# Supplementary Note: Sequential Mutation of a 64-Residue Minibinder Against a Bacterial Cas2 Protein

The target was CRISPR-associated endoribonuclease Cas2 2, from Bacteria.

Target sequence: MRLPYLVCYDISDEGRLNRVYRFMKGKGFHIQYSVFYCILTDVELKEMKAEILKLIHSRYDDVRIYPLPNNSLVAVLGVGDRIPDGVEVFY

Starting binder sequence: PEYLIVVVTYPADEVTEEEAKELAEEEARKLGDVELERAPVWYQPRKNHYLYIGIFRFRGELSQ

This is the structural model for those sequences.
Amino acid sequence: MRLPYLVCYDISDEGRLNRVYRFMKGKGFHIQYSVFYCILTDVELKEMKAEILKLIHSRYDDVRIYPLPNNSLVAVLGVGDRIPDGVEVFY
Amino acid sequence: PEYLIVVVTYPADEVTEEEAKELAEEEARKLGDVELERAPVWYQPRKNHYLYIGIFRFRGELSQ
């Protein structure tokens, strides 16, 4: 069963930030700086968490994954506040 | 859709949590008749920003 998640990170090192960004581009939709929208099964989520842990520094980096309810619209507000491709707002 | 997720990034030294909640609610109501269910907030020290994630439920009309 595939469920929606927001994957959010605050990474201090530029090299690690770039590697996590490239990894996340293969997992979901980039919706805001350091925020991705992903639709994943339980297995895919566990695998993604394991890969993220290899890419980050456990002491300096913070990654948070928020499960979202099904049948959601996502709206983004803030600097550069655009709706990314692959994320739709339904009225 | 049953839910609206409003993602807001704001500077910690310019906007309070209550102001961010009010802005998110205002924008959410432009998109539909909604009720806030929960809203995790996360401080991001590298940027000195807060990340607010407002989870709103559309009232009744979408399921009926």

All structures and binding effects described here were computed, and none was measured in an experiment.

## 1. Mutations at Glu2, Gln44 and Ile53

The starting design served as the reference. The mutant carried glutamine in place of Glu2, aspartate in place of Gln44 and phenylalanine in place of Ile53. Glu2, in the N-terminal loop, shared backbone hydrogen bonding with the target's Asn71 and lay against it. Gln44, on strand 2, touched the target's Asp10, and Ile53, on strand 3, sat against the target's Leu6 and Tyr66.

Once these mutations were made, the binder was predicted to grip the target far more loosely than the reference did. The model gave no reliable placement, so no new contacts could be described. Aspartate near the target's Asp10 would have set two negative charges close together, a possible contributor. The reference was retained.

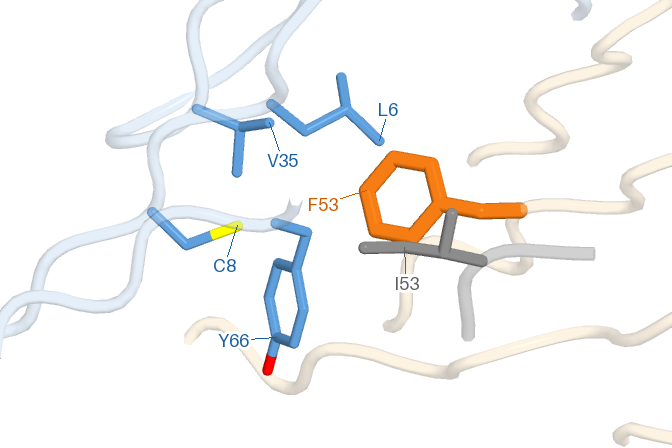
Phenylalanine in place of Ile53, with the old side chain in gray, the new one in orange and the target's Leu6, Cys8, Val35 and Tyr66 in blue. Throughout, dashed lines are the polar contacts of just the one model drawn; a bond that most other predictions lack is treated as absent in the text.

## 2. Mutations at Leu4 and Pro40

This mutant had isoleucine in place of Leu4 and aspartate in place of Pro40. Leu4, on strand 1, lay against the target's Leu73; Pro40, on strand 2, lay against the target's Tyr66.

In our computational screen, the pair was predicted to strengthen binding. Asp40 formed a salt bridge with the target's Arg64 and a hydrogen bond to Tyr66, while Ile4 shifted to the target's Ala75. Binder Thr9 lost its hydrogen bond to the target's Gln32. The opposite charges of Asp40 and Arg64 offered a likely reason, though the mutations were not separated. This mutant became the reference.

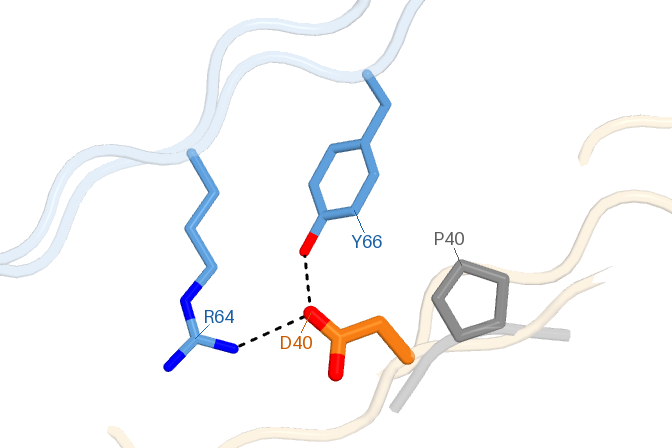
Aspartate in place of Pro40, with the target's Arg64 and Tyr66.

## 3. Mutations at Tyr3 and Glu27

The mutations were tryptophan in place of Tyr3 and asparagine in place of Glu27. Tyr3, on strand 1, sat against the target's Pro69 and Ser72 and paired through its backbone with Asn71 and Leu73. Glu27, on helix 1, rested on the target's Leu77.

Checked in silico, the double mutant looked like a wash. Trp3 kept every contact of Tyr3, whereas Asn27 made only slight contact with Leu77. Both residues at position 3 are large and aromatic, which probably explained the preserved contacts. The reference did not change.

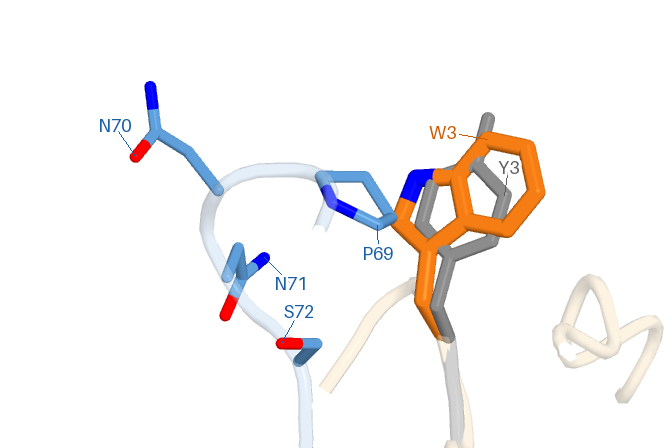
Tryptophan in place of Tyr3, with the target's Pro69, Asn70, Asn71 and Ser72.

## 4. Mutations at Glu2, Val7 and Glu27

Tyrosine in place of Glu2, leucine in place of Val7 and glycine in place of Glu27 were combined. Glu2 and Glu27 held their earlier contacts with the target's Asn71 and Leu77. Val7, on strand 1, touched the target's Gln32 and paired through its backbone with Ala75 and Leu77.

It was the triple mutant whose binding to the target was assessed here, and that binding was predicted to be weaker than that of the reference. Tyr2 still touched Asn71 but lost the backbone hydrogen bonding. Leu7 kept its pairing and reached the target's Leu6, Ile31, Val74 and Val76, while Gly27 had little contact. Binder Pro1, Ile5 and Leu51 each lost a contact. The larger Leu7 may have disturbed its surroundings, but the mutations were not separated. The reference stayed in place.

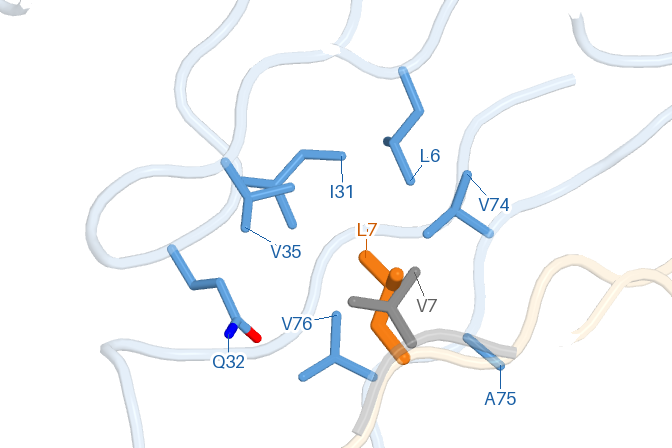
Leucine in place of Val7, with the target's Leu6, Ile31, Gln32, Val35, Val74, Ala75 and Val76.

## 5. Mutations at Glu2 and Val7

Tyrosine in place of Glu2 was now joined by alanine in place of Val7. The residues replaced had the same contacts as before: Glu2 with the target's Asn71, and Val7 with Gln32, Ala75 and Leu77.

Once both mutations were made, the binder was predicted to grip the target more loosely than the reference did. Tyr2 had no lasting contact. The backbone of Ala7 hydrogen-bonded to Gln32 instead of pairing with Ala75 and Leu77. Alanine's smaller side chain may have held this stretch less firmly. The reference was kept.

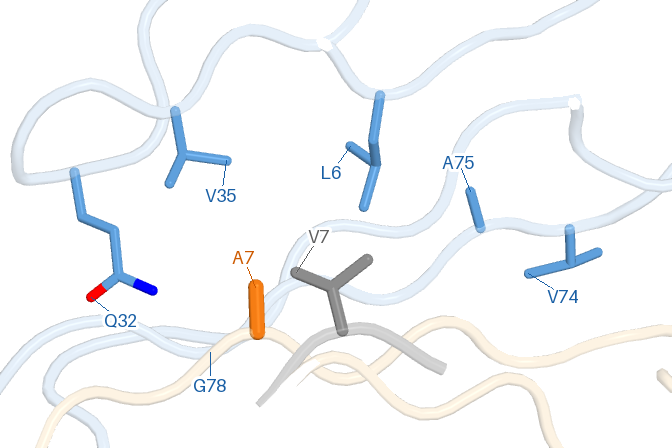
Alanine in place of Val7, with the target's Leu6, Gln32, Val35, Val74, Ala75 and Gly78.

## 6. Mutations at Pro1 and Ile5

The mutant had serine in place of Pro1 and phenylalanine in place of Ile5. Pro1 touched the target's Ser72 and Leu73. Ile5, on strand 1, sat against the target's Leu68, Pro69, Ser72 and Val74 and paired through its backbone with Leu73 and Ala75.

In our computational screen, this combination was predicted to weaken binding. Phe5 preserved all of Ile5's contacts, but Ser1 only grazed the target's Asn71. Binder Glu2 and Ile55 lost packing against Asn71 and Pro69, respectively. The small, polar Ser1 probably offered less nonpolar contact than proline. The reference was unchanged.

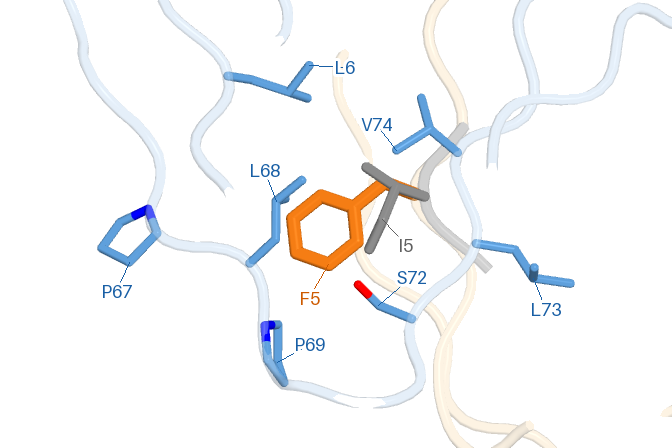
Phenylalanine in place of Ile5, with the target's Leu6, Pro67, Leu68, Pro69, Ser72, Leu73 and Val74.

## 7. Mutations at Tyr3 and Gln44

Lysine in place of Tyr3 was paired with valine in place of Gln44. Tyr3 held the target's Pro69 and Ser72 and paired with Asn71 and Leu73; Gln44 touched the target's Asp10.

Checked in silico, the double mutant looked like a severe binder downgrade. Lys3 kept Pro69 and the pairing with Leu73, but lost Ser72 and the pairing with Asn71. Val44 turned from Asp10 to the target's Tyr33. Lysine has no aromatic ring to replace tyrosine's, a plausible part of the loss. The reference remained as it was.

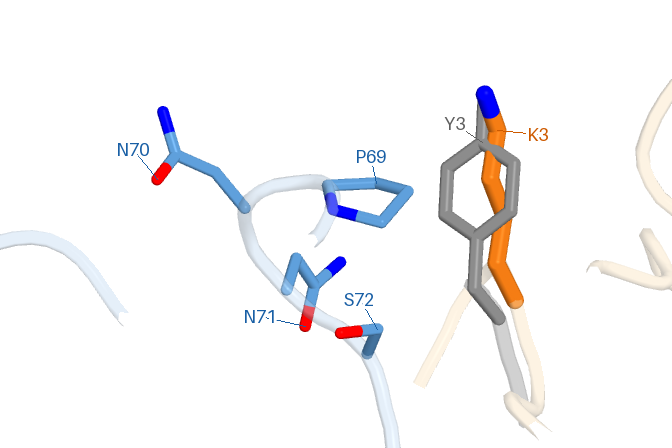
Lysine in place of Tyr3, with the target's Pro69, Asn70, Asn71 and Ser72.

## 8. Mutations at Ile5 and Gln44

Here proline stood in place of Ile5 and glutamate in place of Gln44. Ile5 provided nonpolar contacts and backbone pairing along the target's Leu68 to Ala75 stretch, and Gln44 lay by the target's Asp10.

It was the double mutant whose binding to the target was assessed here, and that binding was predicted to be far weaker than that of the reference. No dependable pose emerged. Proline is generally a poor fit within a paired strand, which may have contributed. The reference was not replaced.

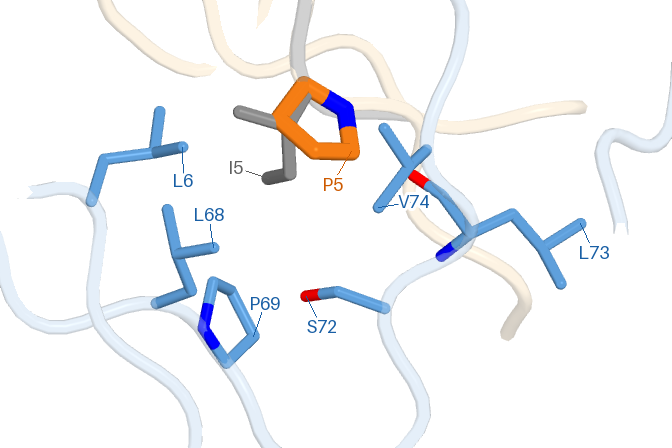
Proline in place of Ile5, with the target's Leu6, Leu68, Pro69, Ser72, Leu73 and Val74.

## 9. Mutations at Asp40, His49 and Leu51

Phenylalanine in place of Asp40, phenylalanine in place of His49 and glycine in place of Leu51 were tested together. Asp40 bridged to the target's Arg64 and hydrogen-bonded to Tyr66. On strand 3, His49 touched the target's Tyr33 and Leu51 touched Cys8 and Val35.

Once all three mutations were made, the binder was predicted to grip the target far more loosely than the reference did. Phe40 still touched Tyr66 but had no salt bridge, Phe49 kept Tyr33, and Gly51 made no stable contact. Binder Trp42 also lost the target's Tyr9, Asp10 and Asp62. Loss of charge at position 40 and of side-chain bulk at position 51 probably both mattered. The reference was retained.

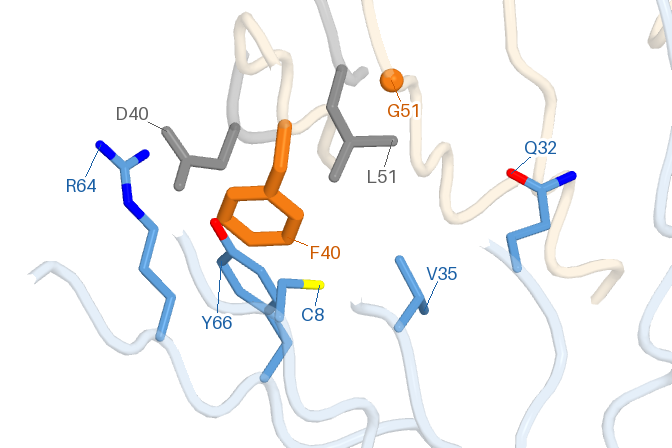
Phenylalanine in place of Asp40 and glycine in place of Leu51, with the target's Cys8, Gln32, Val35, Arg64 and Tyr66.

## 10. Mutations at Ile5, Asp40 and Leu51

This mutant combined leucine in place of Ile5, leucine in place of Asp40 and arginine in place of Leu51. The original residues had the roles already described: nonpolar contact and strand pairing at Ile5, the salt bridge to the target's Arg64 at Asp40, and contact with Cys8 and Val35 at Leu51.

In our computational screen, the combination was predicted to weaken binding greatly. No trustworthy pose was obtained. Leu40 could not carry the charge needed for the salt bridge, one likely factor among three changes. The reference was kept.

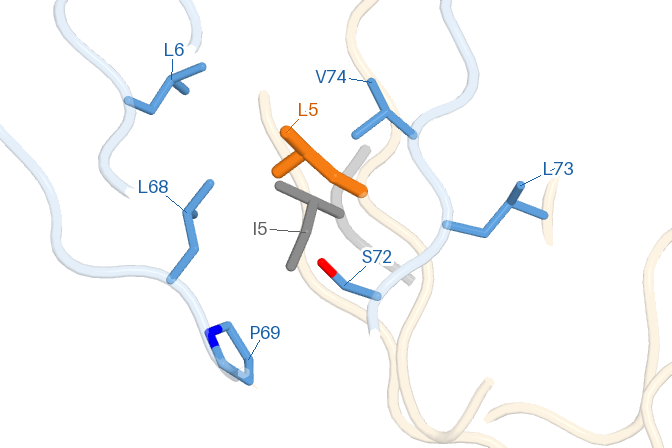
Leucine in place of Ile5, with the target's Leu6, Leu68, Pro69, Ser72, Leu73 and Val74.

## 11. Mutations at Ile5, Val7 and Tyr43

Valine in place of Ile5, methionine in place of Val7 and glutamine in place of Tyr43 were introduced. Ile5 and Val7 made the strand 1 contacts given above, while Tyr43, on strand 2, only skimmed the target's Asp10.

Checked in silico, the triple mutant looked like a binder downgrade. Val5 kept its backbone pairing but lost the target's Pro69 and Ser72. Met7 touched Ile31, Gln32, Val35 and Val76, and Gln43 was as peripheral as Tyr43. The shorter Val5 probably filled less space. The reference was unchanged.

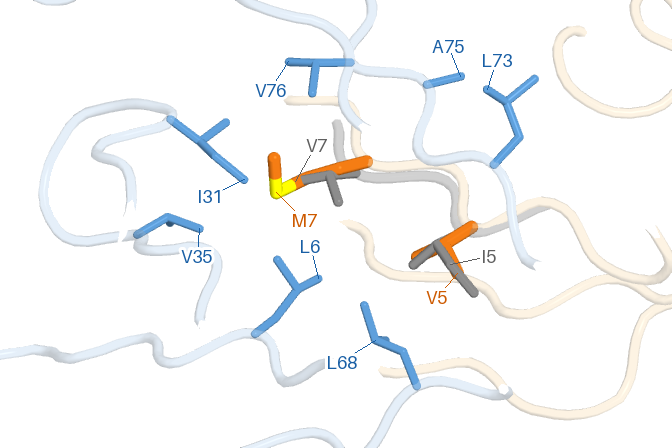
Valine in place of Ile5 and methionine in place of Val7, with the target's Leu6, Ile31, Val35, Leu68, Leu73, Ala75 and Val76.

## 12. Mutations at Tyr3, Arg46 and Ile55

The mutations were histidine in place of Tyr3, phenylalanine in place of Arg46 and glutamine in place of Ile55. Tyr3 had its usual contacts, Arg46 lay in a loop against the target's Glu14 and Leu17, and Ile55, on strand 3, touched Pro69.

It was the triple mutant whose binding to the target was assessed here, and that binding was predicted to be far weaker than that of the reference. The model could not place it with confidence. Phe46 lacked the positive charge that arginine had offered near Glu14, a possible factor. The reference stayed the same.

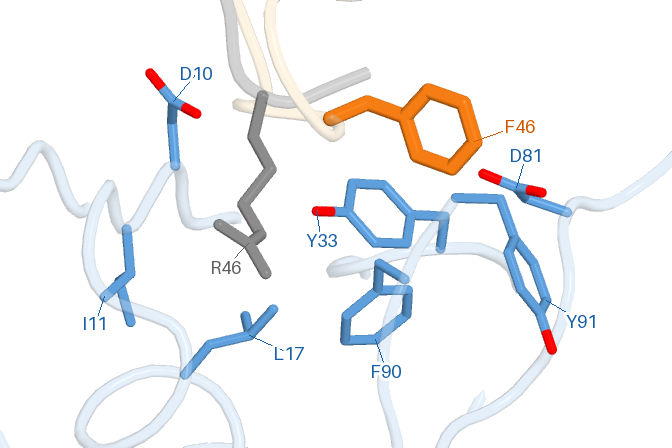
Phenylalanine in place of Arg46, laid onto the earlier design's pose, with the target's Asp10, Ile11, Leu17, Tyr33, Asp81, Phe90 and Tyr91.

## 13. Mutations at Val8 and Pro45

Alanine in place of Val8 and lysine in place of Pro45 were combined. Val8, on strand 1, sat against the target's Leu77; Pro45, in a loop, scarcely met Asp10.

Once both mutations were made, the binder was predicted to grip the target more tightly than the reference did. Ala8 still touched Leu77, and the backbones of Lys45 and Arg46 hydrogen-bonded to Asp10. Lysine's positive charge probably suited the neighborhood of Asp10, although the effects were not separated. This mutant became the reference.

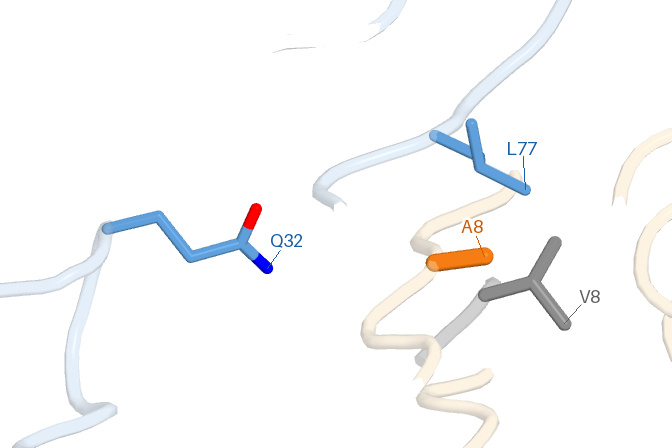
Alanine in place of Val8, with the target's Gln32 and Leu77.

## 14. Mutations at Tyr3 and Ala24

Histidine in place of Tyr3 was tested with valine in place of Ala24. Tyr3 touched the target's Pro69 and Ser72 and paired with Asn71 and Leu73. Ala24, on helix 1, was at the edge of contact with Leu77.

In our computational screen, the pair was predicted to weaken binding. His3 kept Pro69, Ser72 and the pairing with Leu73 but lost that with Asn71; Val24 was as marginal as Ala24. Histidine's smaller ring may have been a poorer substitute for tyrosine. The reference was retained.

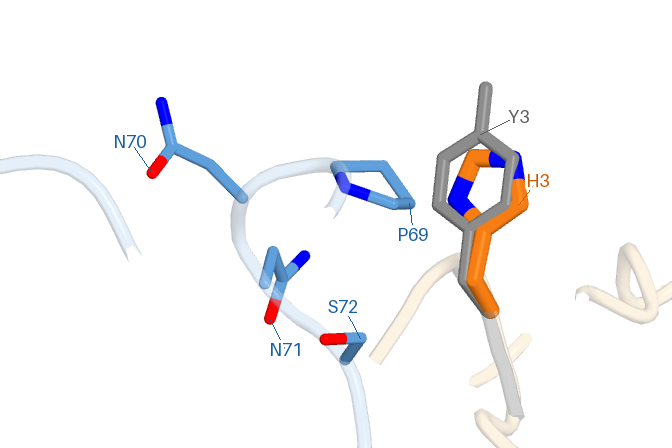
Histidine in place of Tyr3, with the target's Pro69, Asn70, Asn71 and Ser72.

## 15. Mutations at Ile4, Val6 and Leu31

The mutant had leucine in place of Ile4, alanine in place of Val6 and tyrosine in place of Leu31. Ile4 had slight contact with the target's Leu73 and Ala75, Val6 lay on Leu77, and Leu31, on helix 1, just reached Ala75.

Checked in silico, the triple mutant looked like a binder downgrade. Yet Leu4 settled on Leu73, Ala6 kept Leu77, and Tyr31 touched Leu73, Ala75 and Leu77. Binder Glu2 and Tyr3 both lost backbone hydrogen bonding with Asn71, which may have outweighed those gains. The reference did not change.

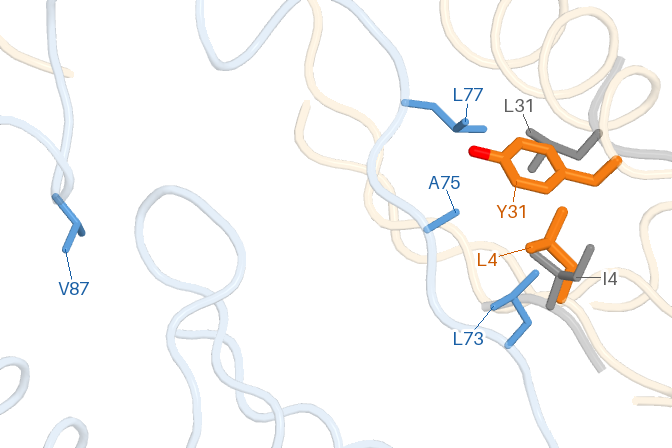
Tyrosine in place of Leu31 and leucine in place of Ile4, with the target's Leu73, Ala75, Leu77 and Val87.

## 16. Mutations at Glu2, Ile4 and Val6

Lysine in place of Glu2 accompanied leucine in place of Ile4 and alanine in place of Val6. Glu2 hydrogen-bonded through its backbone with the target's Asn71, Ile4 had only light contacts, and Val6 sat on Leu77.

It was the triple mutant whose binding to the target was assessed here, and that binding was predicted to be stronger than that of the reference. Lys2 kept the hydrogen bonding and also lay against Asn71. Leu4 met Leu73, and Ala6 had only faint contacts. Binder Glu27 regained Leu77 and hydrogen-bonded to the backbone of Gly78. The added contacts fit the gain but did not show which mutation produced it. This mutant became the reference.

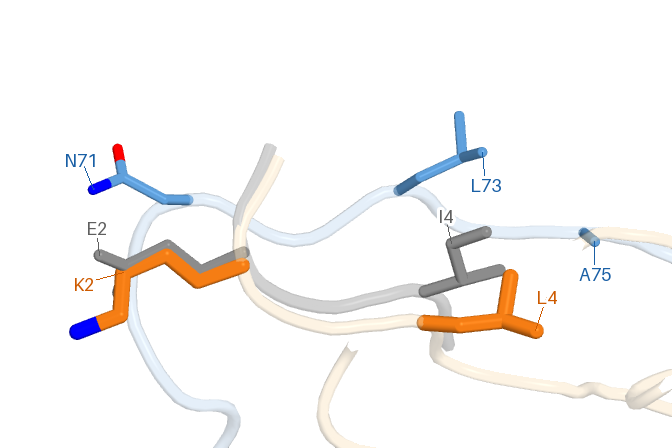
Lysine in place of Glu2 and leucine in place of Ile4, with the target's Asn71, Leu73 and Ala75.

## 17. Mutations at Leu31 and Trp42

Tyrosine took the place of both Leu31 and Trp42. Leu31 barely met the target's Ala75 and Leu77. Trp42, on strand 2, sat against Cys8, Tyr9, Asp10, Asp62 and Arg64 and hydrogen-bonded to Tyr66.

Once both mutations were made, the binder was predicted to grip the target more tightly than the reference did. Tyr31 spread over Leu73, Ala75 and Leu77, whereas Tyr42 retained only Arg64. Binder Lys47 gained Ile83, and His49 gained Tyr33. The larger Tyr31 probably helped by covering more nonpolar surface; the contacts lost at position 42 did not explain a gain. This mutant was carried forward.

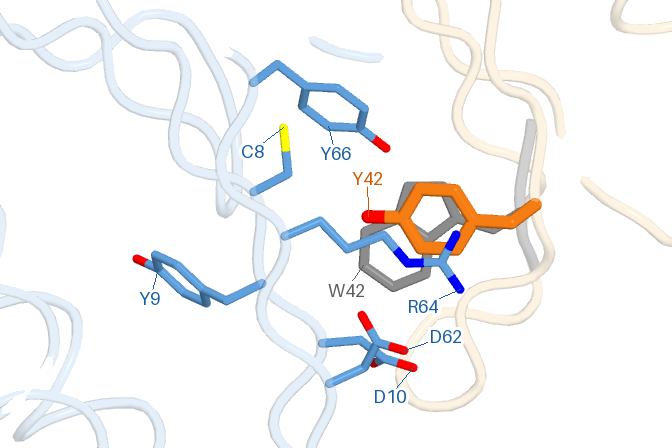
Tyrosine in place of Trp42, with the target's Cys8, Tyr9, Asp10, Asp62, Arg64 and Tyr66.

## Final design and lessons

The last mutant was the overall best, with predicted binding far stronger than that of the starting design.

Final binder sequence: PKYLIAVATYPADEVTEEEAKELAEEEARKYGDVELERADVYYQKRKNHYLYIGIFRFRGELSQ

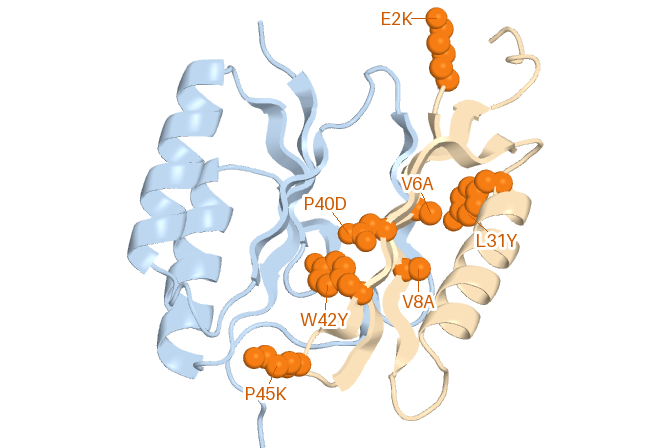
The whole final complex, with the target in pale blue, the binder in pale orange and the side chains that differ from the start as orange spheres.

The predictions favored a binder whose first strand paired with the target's edge from Asn71 to Val79. Along it, Tyr3 and Ile5 appeared to be key positions. Tryptophan was tolerated at position 3, but mutants with lysine or histidine there fared worse. Position 5 favored isoleucine over phenylalanine, proline, leucine or valine, and position 7 favored valine over leucine, alanine or methionine, though always alongside other changes. Leucine and isoleucine both appeared in improved designs at position 4, and alanine was accepted at positions 6 and 8.

Charge mattered around this core. The predictions favored a negative side chain at position 40, facing the target's Arg64, and positive ones at positions 45 and 46, near Asp10 and Glu14. Lysine at position 2 appeared in an improved design, whereas glutamine and tyrosine appeared only in weaker ones. Gln44 was best left alone: aspartate, glutamate and valine all coincided with large losses. Leu51 called for a nonpolar side chain with some bulk, not glycine or arginine.

Tyrosine at position 31 depended on context, appearing in one weaker mutant and in the final design. Tyrosine at position 42 was compatible with improvement despite fewer contacts, a reminder that contacts alone did not account for every prediction. Because every mutant combined several mutations, these preferences remain inferences rather than isolated effects.